# An antibody Fv against a 2Fe-2S ferredoxin-type domain, mutation by mutation

The starting design is an antibody Fv modelled against a 2Fe-2S ferredoxin-type domain-containing protein from Acetobacteraceae. All structures and outcomes here are computer predictions, and none has been tested in the laboratory.

Target: MARVENTMSDQAFDVVLARSGRTVHVSAGQSIANALLDAGIDVAVACEEGMCGACVVPLLAGEADHRDTVLGDDEQQRAIALCCSRARTPSLTLDM

Starting design: VH: QVQLQESGPGLVKPSQTLSLTCTVSAYSKKQKLQINWIRQHPGKGLEWIGYIHTNGITNYNPSLKSRVTISRDTSKNQFSLKLSSVTAADTAVYYCARYDVVRRYLSWGQGTTLTVSS VL: DIQMTQSPSSLSASVGDRVTITCRASQNINYRLAWYQQKPGKVPKPLIYSADRLESGVPSRFSGSGSGTDFTLTISSLQPEDVATYFCHQAFNMLFTFGAGTKLELK

The two are predicted to dock like this:
């Protein structure tokens, strides 16, 4: 009966891992970090709030929806914080 | 490119608080920086002290946390280290260093020697 | 905290020798390891990042390898200007730790 909150602001997308060639699906209610961990891929996390940078990885393709407070404008084109940021495109490619 | 220069008193007496400054040049206030403090004891390796990020987050080496404060003066593009209750064991070269969060390495300043002596 | 065990603590080698230096992490740090060179009287300078990526301007005789817990820095043919102390650095969990260093000298 209750409506699921969030579908209009967060969308599912795919993450392509360039080093392994794997693709991992990220559900609308799920962080990239947790999707990767559930798929058996180790991800460094510490604060899990996008403030410490432990989960930052290089972004090779796609456009991120940046929600962290760690990356500056010049870094946002090249990296993403896996614990809190999402995608503006149907997929992102990460250097992992 | 960001440049880092440490400054400090050179000599402090035991039980005092040392205070070091990292002056950052070629930095715009809209950039994000993580400034780390690291020290190198005579004839020994490197010891990470802690960092401050321009987002206000600090993190400290647990072994030093009770004596350390790292802070930022946004009006002067300066970052400071204070270490209280110093002893001879705190004698070292102190570096500030910028962390590259994408590549995960440090770009080091020039270092400043701090001697604790009576 | 993550302990980094670096070996050897010192070594002497001749020009042209292949030199290897190792670091072992007390837990899996994936690829989050950097190598620095500190020449006598100078500040540390990055050589290798992400375990195996060569920093810009670093000669190709330097290389890094490894992942997880075991990492190696290699100089394929030692040159006189490579006399330095080398350090590894883990940046896995934002509580940075360093290897104790390897002092490299010429024979």
């Amino acid at each position: 009966m209750a409506r699921v909150e969030n579908t209009m602001s967060d969308q599912a997308f795919d993450v392509v891992l360039a080093r392994s060639g794997r693709t991992v699906h990220v559900s609308a209610g799920q962080s990239i970090a947790n999707a990767l961990l559930d798929a058996g891929i180790d991800v460094a996390v510490a604060c899990e709030e996008g403030m410490c940078g432990a989960c930052v990885v290089p972004l090779l393709a796609g456009e991120a929806d940046h929600r962290d407070t760690v990356l500056g404008d010049d870094e946002q084109q090249r990296a993403i914080a896996l614990c809190c940021s999402r995608a503006r495109t149907p997929s992102l490619t990460l250097d992992m | 490119q960001v440049q880092l220069q440490e400054s400090g008193p050179g000599l402090v007496k035991p039980s005092q608080t040392l205070s070091l400054t990292c002056t950052v040049s070629a930095y715009s206030k809209k950039q994000k920086l993580q400034i780390n403090w690291i020290r190198q004891h005579p004839g020994k390796g490197l010891e990470w002290i802690g960092y401050i990020h321009t987002n206000g987050i600090t993190n400290y080496n647990p072994s030093l946390k009770s004596r350390v404060t790292i802070s930022r003066d946004t009006s002067k593009n300066q970052f400071s280290l204070k270490l209280s209750s110093v002893t001879a064991a705190d004698t070292a070269v102190y570096y500030c260093a910028r962390y590259d969060v994408v590549r995960r390495y440090l770009s080091w300043g020039q270092g400043t020697t701090l001697t604790v002596s009576s | 905290d993550i302990q980094m065990t670096q070996s050897p603590s010192s070594l002497s080698a001749s020009v042209g020798d292949r030199v290897t230096i190792t670091c072992r992490a007390s837990q899996n740090i994936n690829y989050r390891l950097a190598w620095y060179q500190q020449k006598p009287g100078k500040v540390p300078k990055p050589l290798i990042y992400s375990a195996d990526r060569l920093e810009s301007g670093v000669p190709s005789r330097f290389s890094g390898s490894g992942s997880g817990t075991d990492f190696t820095l290699t100089i394929s043919s030692l040159q006189p200007e490579d006399v330095a102390t080398y350090f590894c650095h883990q940046a896995f969990n934002m509580l940075f730790t360093f290897g104790a260093g390897t002092k490299l000298e010429l024979k």

Binder residues carry HC (heavy chain) or LC (light chain) and are numbered sequentially along each chain; unprefixed residues belong to the target.

The heavy chain sits over two target loops. HC Lys32, HC His53 and HC Asn55 hydrogen-bond to backbone at Met51, Thr69 and Val70, while HC Arg104 does so at Gly53, Ala54 and Val56. HC Val102 rests among Pro58, Glu75 and Ala79, and the light chain reaches Asp42, Ala44, Ala54 and Asp95. Each mutant is built on the template, the best design so far, and compared with it.

## HC R104L, LC N28I and LC R53M

This mutant performs on a par with the template in silico and is not kept. HC Leu104 in CDR-H3 cannot make the arginine's backbone hydrogen bonds, LC Ile28 loses a hydrogen bond to Asp42, and LC Met53 gives up the Asp95 salt bridge. Removing a positive charge near Arg19 may partly compensate.

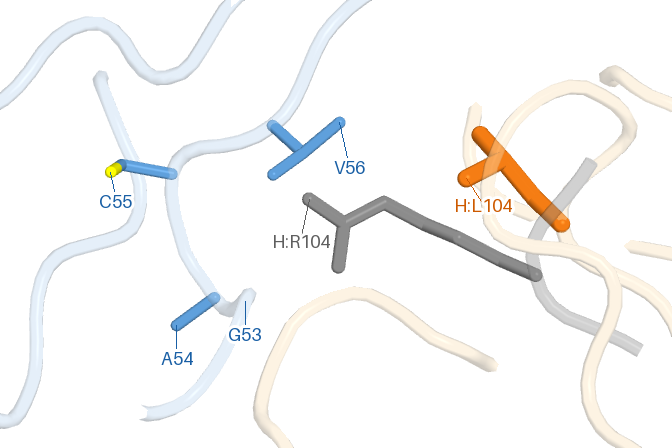
HC R104L beside Gly53, Ala54 and Val56, with the old side chain gray, the new one orange and target residues blue. Here and below, any dashes link polar atoms that lie close in one sampled model; some don't hold up in repeat predictions, and the text doesn't count them.

## HC Y51F, HC V102A and LC F92Y

The combination underperforms in silico. At CDR-H3 position 102, alanine touches Glu75 and Arg78 but misses Pro58 and Ala79, suggesting it is too small. HC Phe51 loses a marginal Cys52 contact. New salt bridges to Asp74 and Arg78, and a hydrogen bond from LC Tyr92 to Asp42, do not rescue it.

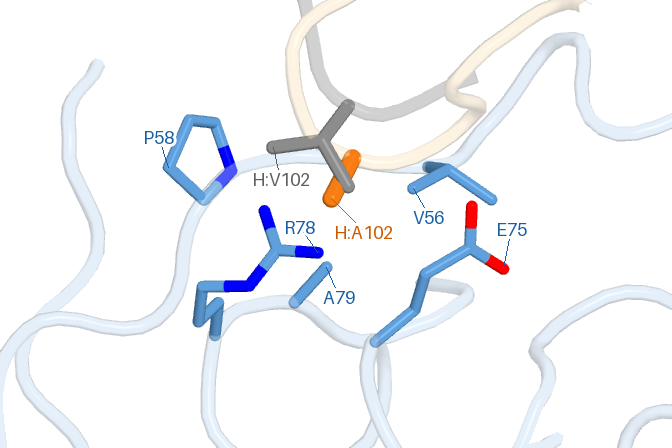
HC V102A with Pro58, Glu75, Arg78 and Ala79.

## HC I57N, HC V101I and HC R103E

This mutant outperforms the template in silico and replaces it. HC Arg103 had no stable contact, whereas glutamate forms a salt bridge with Arg78, as HC Asp100 now does too. HC Asn57 in CDR-H2 adds Cys52 to its Met51 contact, while HC Ile101 retains only Gly53. Charge pairing plausibly explains the gain, although no mutation is tested alone.

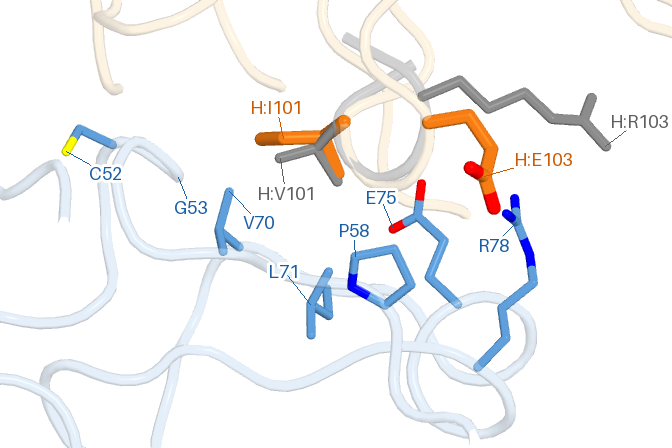
HC V101I and HC R103E near Gly53, Val70 and Arg78.

## HC Y51R, HC N55Q and LC Y31N

Together these underperform in silico. Glutamine at CDR-H2 position 55 is just one methylene longer than asparagine, yet loses both backbone hydrogen bonds, to Met51 and Thr69. Nearby, HC His53 loses its Val70 hydrogen bond and HC Asn57 its packing. HC Arg51 finds no partner, and LC Asn31 leaves Arg19.

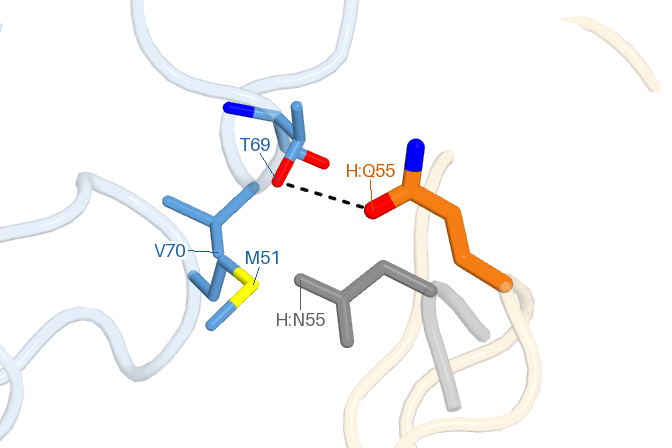
HC N55Q with Met51, Thr69 and Val70.

## HC R104Y, LC N30Y and LC Y31F

In silico performance is essentially unchanged, so the template stays. HC Tyr104 keeps the Val56 hydrogen bond and trades the other two for packing against Pro58. In CDR-L1, LC Tyr30 preserves the bond to Asp42's backbone and LC Phe31 still lies against Arg19.

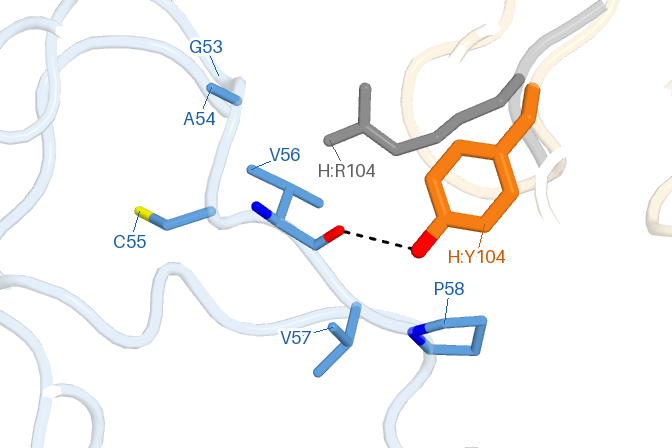
HC R104Y beside Gly53, Ala54, Val56 and Pro58.

## LC N30D, LC D52N and LC R53K

The mutant ties with the template in silico and is set aside. LC Asp30 loses contact with Asp42, and LC Asn52 in CDR-L2 lacks the charge to pair with Arg19. LC Lys53 keeps the Asp95 salt bridge without crowding Arg19, which may offset those losses.

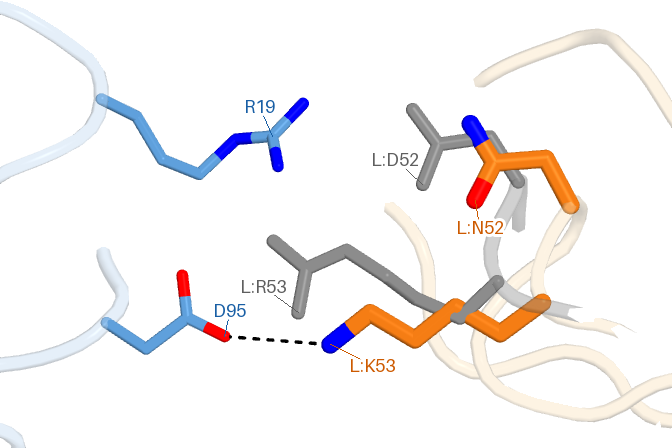
LC R53K and LC D52N with Arg19 and Asp95.

## HC N57P, LC R53N and LC M94F

This set underperforms in silico. HC Pro57 keeps Met51 but loses Cys52, and proline may constrain CDR-H2. LC Asn53 drops the Asp95 salt bridge, a loss tolerated earlier with methionine. LC Phe94 in CDR-L3 adds a Gly53 contact, to no net benefit.

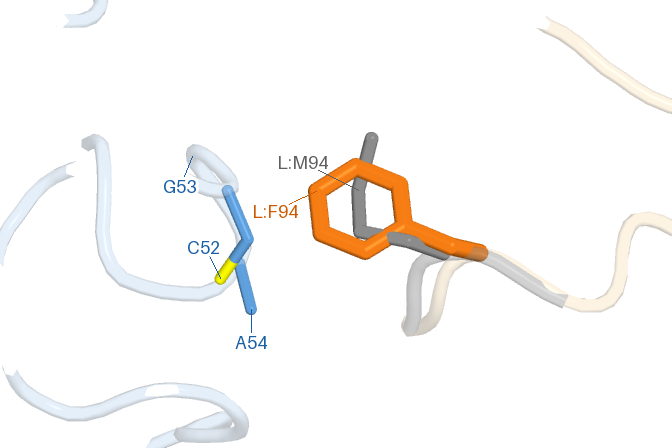
LC M94F beside Cys52, Gly53 and Ala54.

## HC N55R, HC R104W and LC Y31N

The template stays, as this mutant underperforms in silico. HC Arg55 reaches Met51 and Thr69 but lacks asparagine's backbone bonds, and its CDR-H2 neighbours again lose contacts. HC Trp104 exchanges two hydrogen bonds for packing against Val57 and Pro58, while LC Asn31 still meets Arg19. Since tyrosine made a similar exchange harmlessly, CDR-H2 seems the likelier cause.

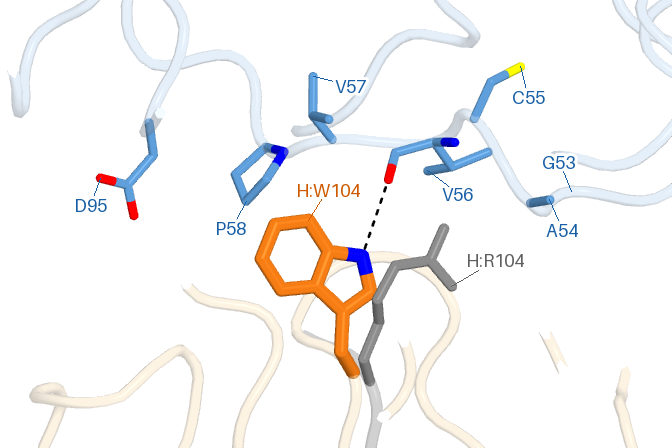
HC R104W beside Val56, Val57 and Pro58.

## HC N55Y, LC Y31Q and LC F92L

Here the mutant underperforms in silico by a wide margin. HC Tyr55 bonds to Met51 but not Thr69, and HC His53 loses Val70 altogether, perhaps displaced by the bulky ring. LC Gln31 maintains the Arg19 contact, but LC Leu92 only grazes Ala44, where phenylalanine packed.

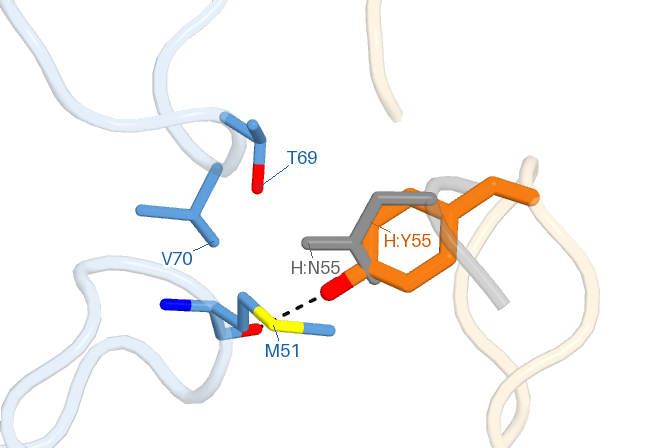
HC N55Y with Met51, Thr69 and Val70.

## HC V102R, HC R104W and LC Y31Q

These mutations also underperform in silico. HC Arg102 abandons Pro58 and Glu75 and puts a positive charge beside Arg78. Both salt bridges to Arg78 vanish, consistent with repulsion or crowding. Contacts from HC Trp104 to Val57 and Pro58, and from LC Gln31 to Asp95's backbone, do not compensate.

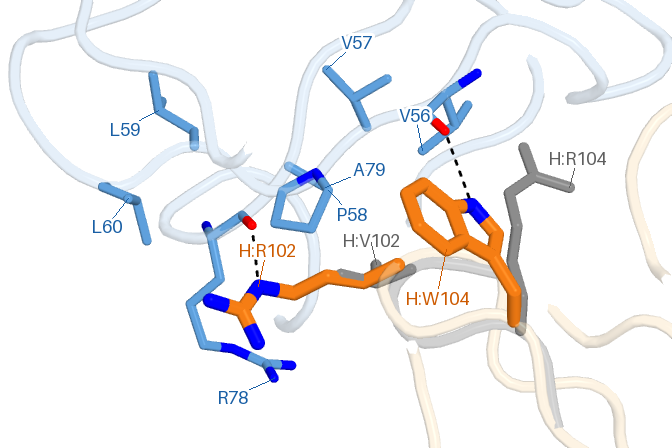
HC V102R and HC R104W near Pro58, Arg78 and Ala79.

## HC K32H, HC V102M and LC S50Y

The result heavily underperforms in silico. HC His32 reproduces lysine's CDR-H1 contacts, and LC Tyr50 only brushes the target. HC Met102, however, loses Pro58 and Glu75, and both Arg78 salt bridges disappear again. Methionine is uncharged, so shape probably matters here: compact, branched valine seems to fit best.

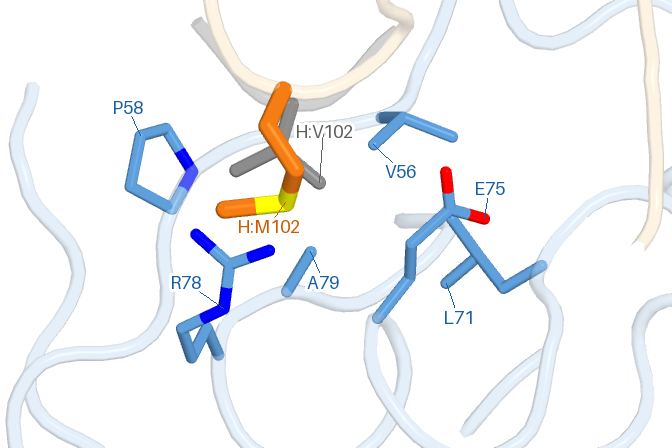
HC V102M with Pro58, Glu75, Arg78 and Ala79.

## HC N55I, HC R98K and LC N30K

This trio underperforms the template in silico. HC Ile55 rests against Met51 and Val70, but its hydrocarbon side chain cannot hydrogen-bond to their loops. HC Lys98 loses a faint Glu75 contact. LC Lys30 gains a salt bridge to Asp42, while LC Asn28 loses its bond there.

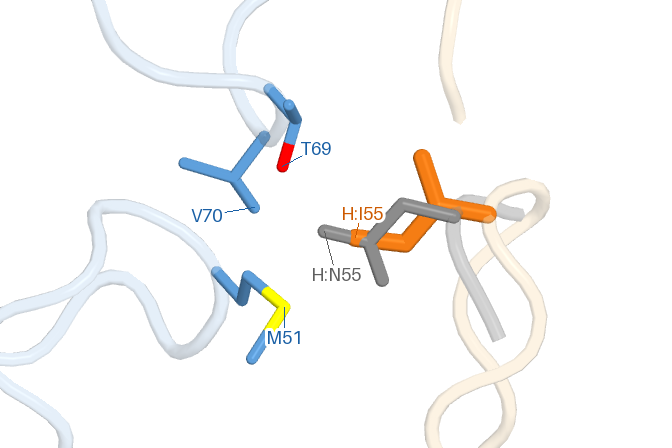
HC N55I with Met51, Thr69 and Val70.

## HC Y99F, LC R32W and LC M94T

This mutant outperforms in silico and becomes the template. In CDR-L1, LC Trp32 replaces arginine's bonds to Ala54 and Val56 with packing against Val57 and Pro58, a nonpolar surface suited to an indole ring. LC Tyr31 gains Asp95 and Met96, and LC Phe92 gains Val43. LC Thr94 keeps Ala54 but loses Cys52, and HC position 99 makes no stable contact either way. The added packing is a likely contributor, though the mutations' effects are not separated.

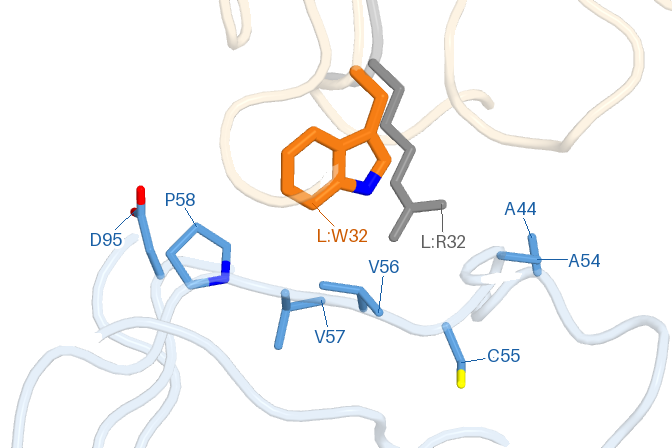
LC R32W near Ala54, Val56, Val57 and Pro58.

## LC E55Q, LC T94Y and LC L95P

Little changes in silico, and the template is retained. LC positions 55 and 95 lack stable target contacts before and after. LC Tyr94 merely skims Ala54, where threonine packed, and LC Asp52 loses its Arg19 salt bridge. Extra heavy-chain contacts with Thr69 and Val56 may balance this.

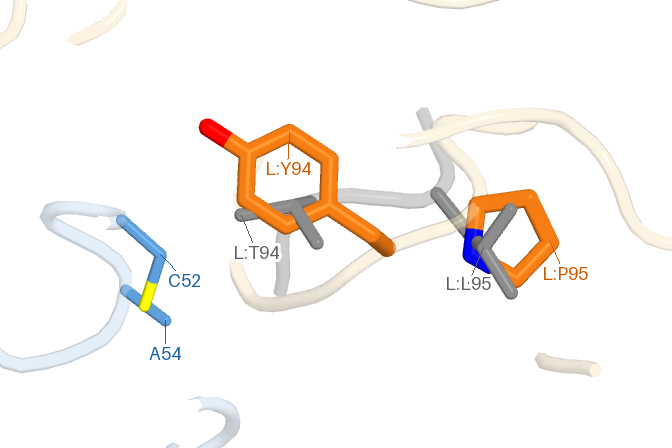
LC T94Y and LC L95P with Cys52 and Ala54.

## HC Y51M, HC R104E and LC D52P

The mutant underperforms drastically in silico, and its binding position cannot be modelled reliably. In the template, HC Arg104 bonds to backbone at Ala54 and Val56, LC Asp52 pairs with Arg19, and HC Tyr51 grazes Cys52. Glutamate cannot donate hydrogen bonds to carbonyls and proline cannot form a salt bridge, but these explanations remain tentative.

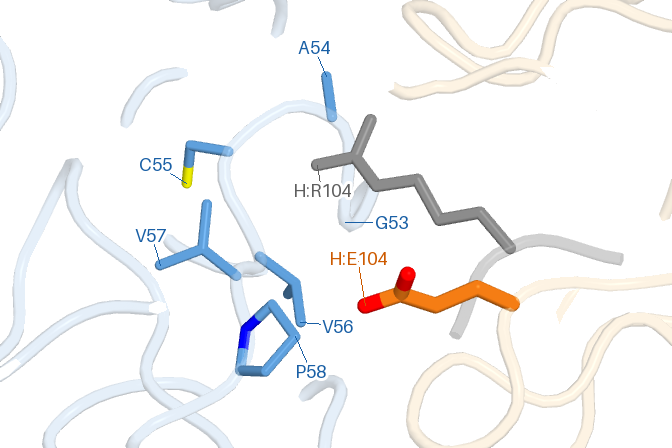
HC R104E laid onto the template's pose beside Ala54 and Val56.

## HC H53F, HC R104L and LC S50D

In silico, this combination greatly underperforms. HC Phe53 touches more of the target but lacks the ring nitrogens to hydrogen-bond with Val70. HC Leu104 again disengages, and LC Asp50 pairs with Arg19 while approaching the like-charged Asp95. Leucine at HC 104 was tolerated in the starting design, so the other two mutations may matter more.

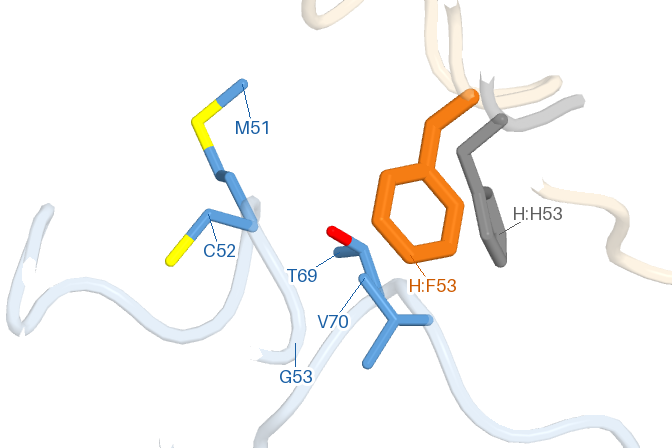
HC H53F with Cys52, Gly53 and Val70.

## HC Y51R, HC N55R and LC S50I

This mutant underperforms sharply in silico. HC Arg55 loses both backbone bonds, HC His53 leaves Val70, and HC Arg51 has no partner. LC Ile50 retains its backbone bond to Arg19, so disruption of CDR-H2 is the more plausible cause.

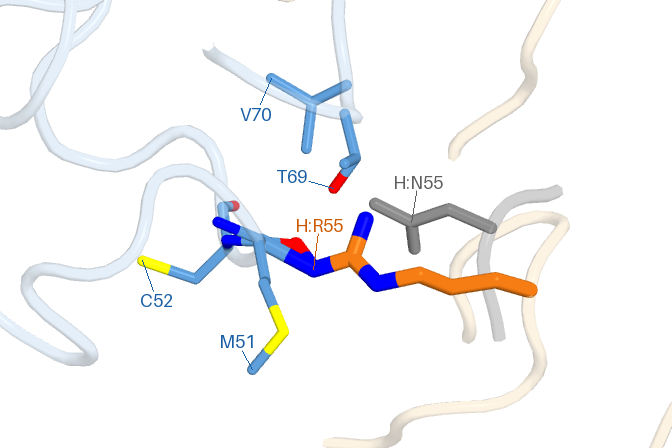
HC N55R with Met51, Thr69 and Val70.

## What this target wants from a binder

The best design carries HC I57N, HC Y99F, HC V101I, HC R103E, LC R32W and LC M94T. It outperforms the starting design in silico, with a confidently predicted interface.

Final design: VH: QVQLQESGPGLVKPSQTLSLTCTVSAYSKKQKLQINWIRQHPGKGLEWIGYIHTNGNTNYNPSLKSRVTISRDTSKNQFSLKLSSVTAADTAVYYCARFDIVERYLSWGQGTTLTVSS VL: DIQMTQSPSSLSASVGDRVTITCRASQNINYWLAWYQQKPGKVPKPLIYSADRLESGVPSRFSGSGSGTDFTLTISSLQPEDVATYFCHQAFNTLFTFGAGTKLELK

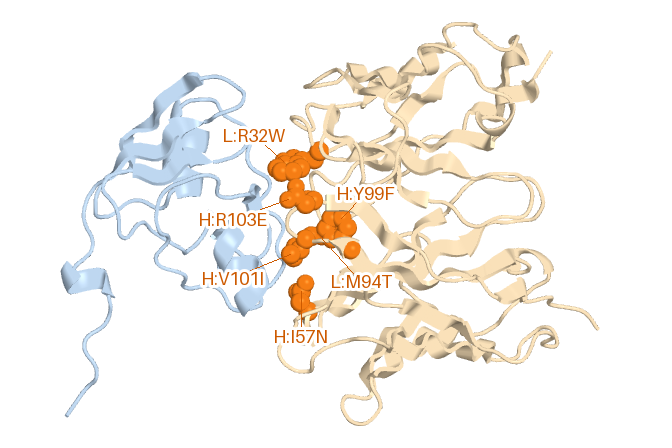
The final complex, with the target pale blue, the binder pale orange and side chains that differ from the start as orange spheres.

The predictions favor compact hydrogen-bonding side chains facing the backbone of Met51, Thr69 and Val70, namely HC Asn55 and HC His53. Every mutant replacing either underperforms, although always alongside other mutations.

Around Arg78, they favor HC Asp100 and HC Glu103 as acidic partners, with HC Val102 fitting against Pro58. HC position 104 is more forgiving, accepting arginine or tyrosine as a donor to Val56. On the light chain, they favor aromatic packing: LC Trp32 on Val57 and Pro58, LC Tyr31 by Arg19, and LC Phe92 on Val43 and Ala44. Individual salt bridges to Arg19 and Asp95 appear more expendable.

The predictions argue against longer or nonpolar side chains at HC 55, against shrinking or lengthening HC Val102, and against positive charge beside Arg78. An acid at HC 104 is also suspect, as are replacements of HC Tyr51 and LC Ser50, though none is tested alone.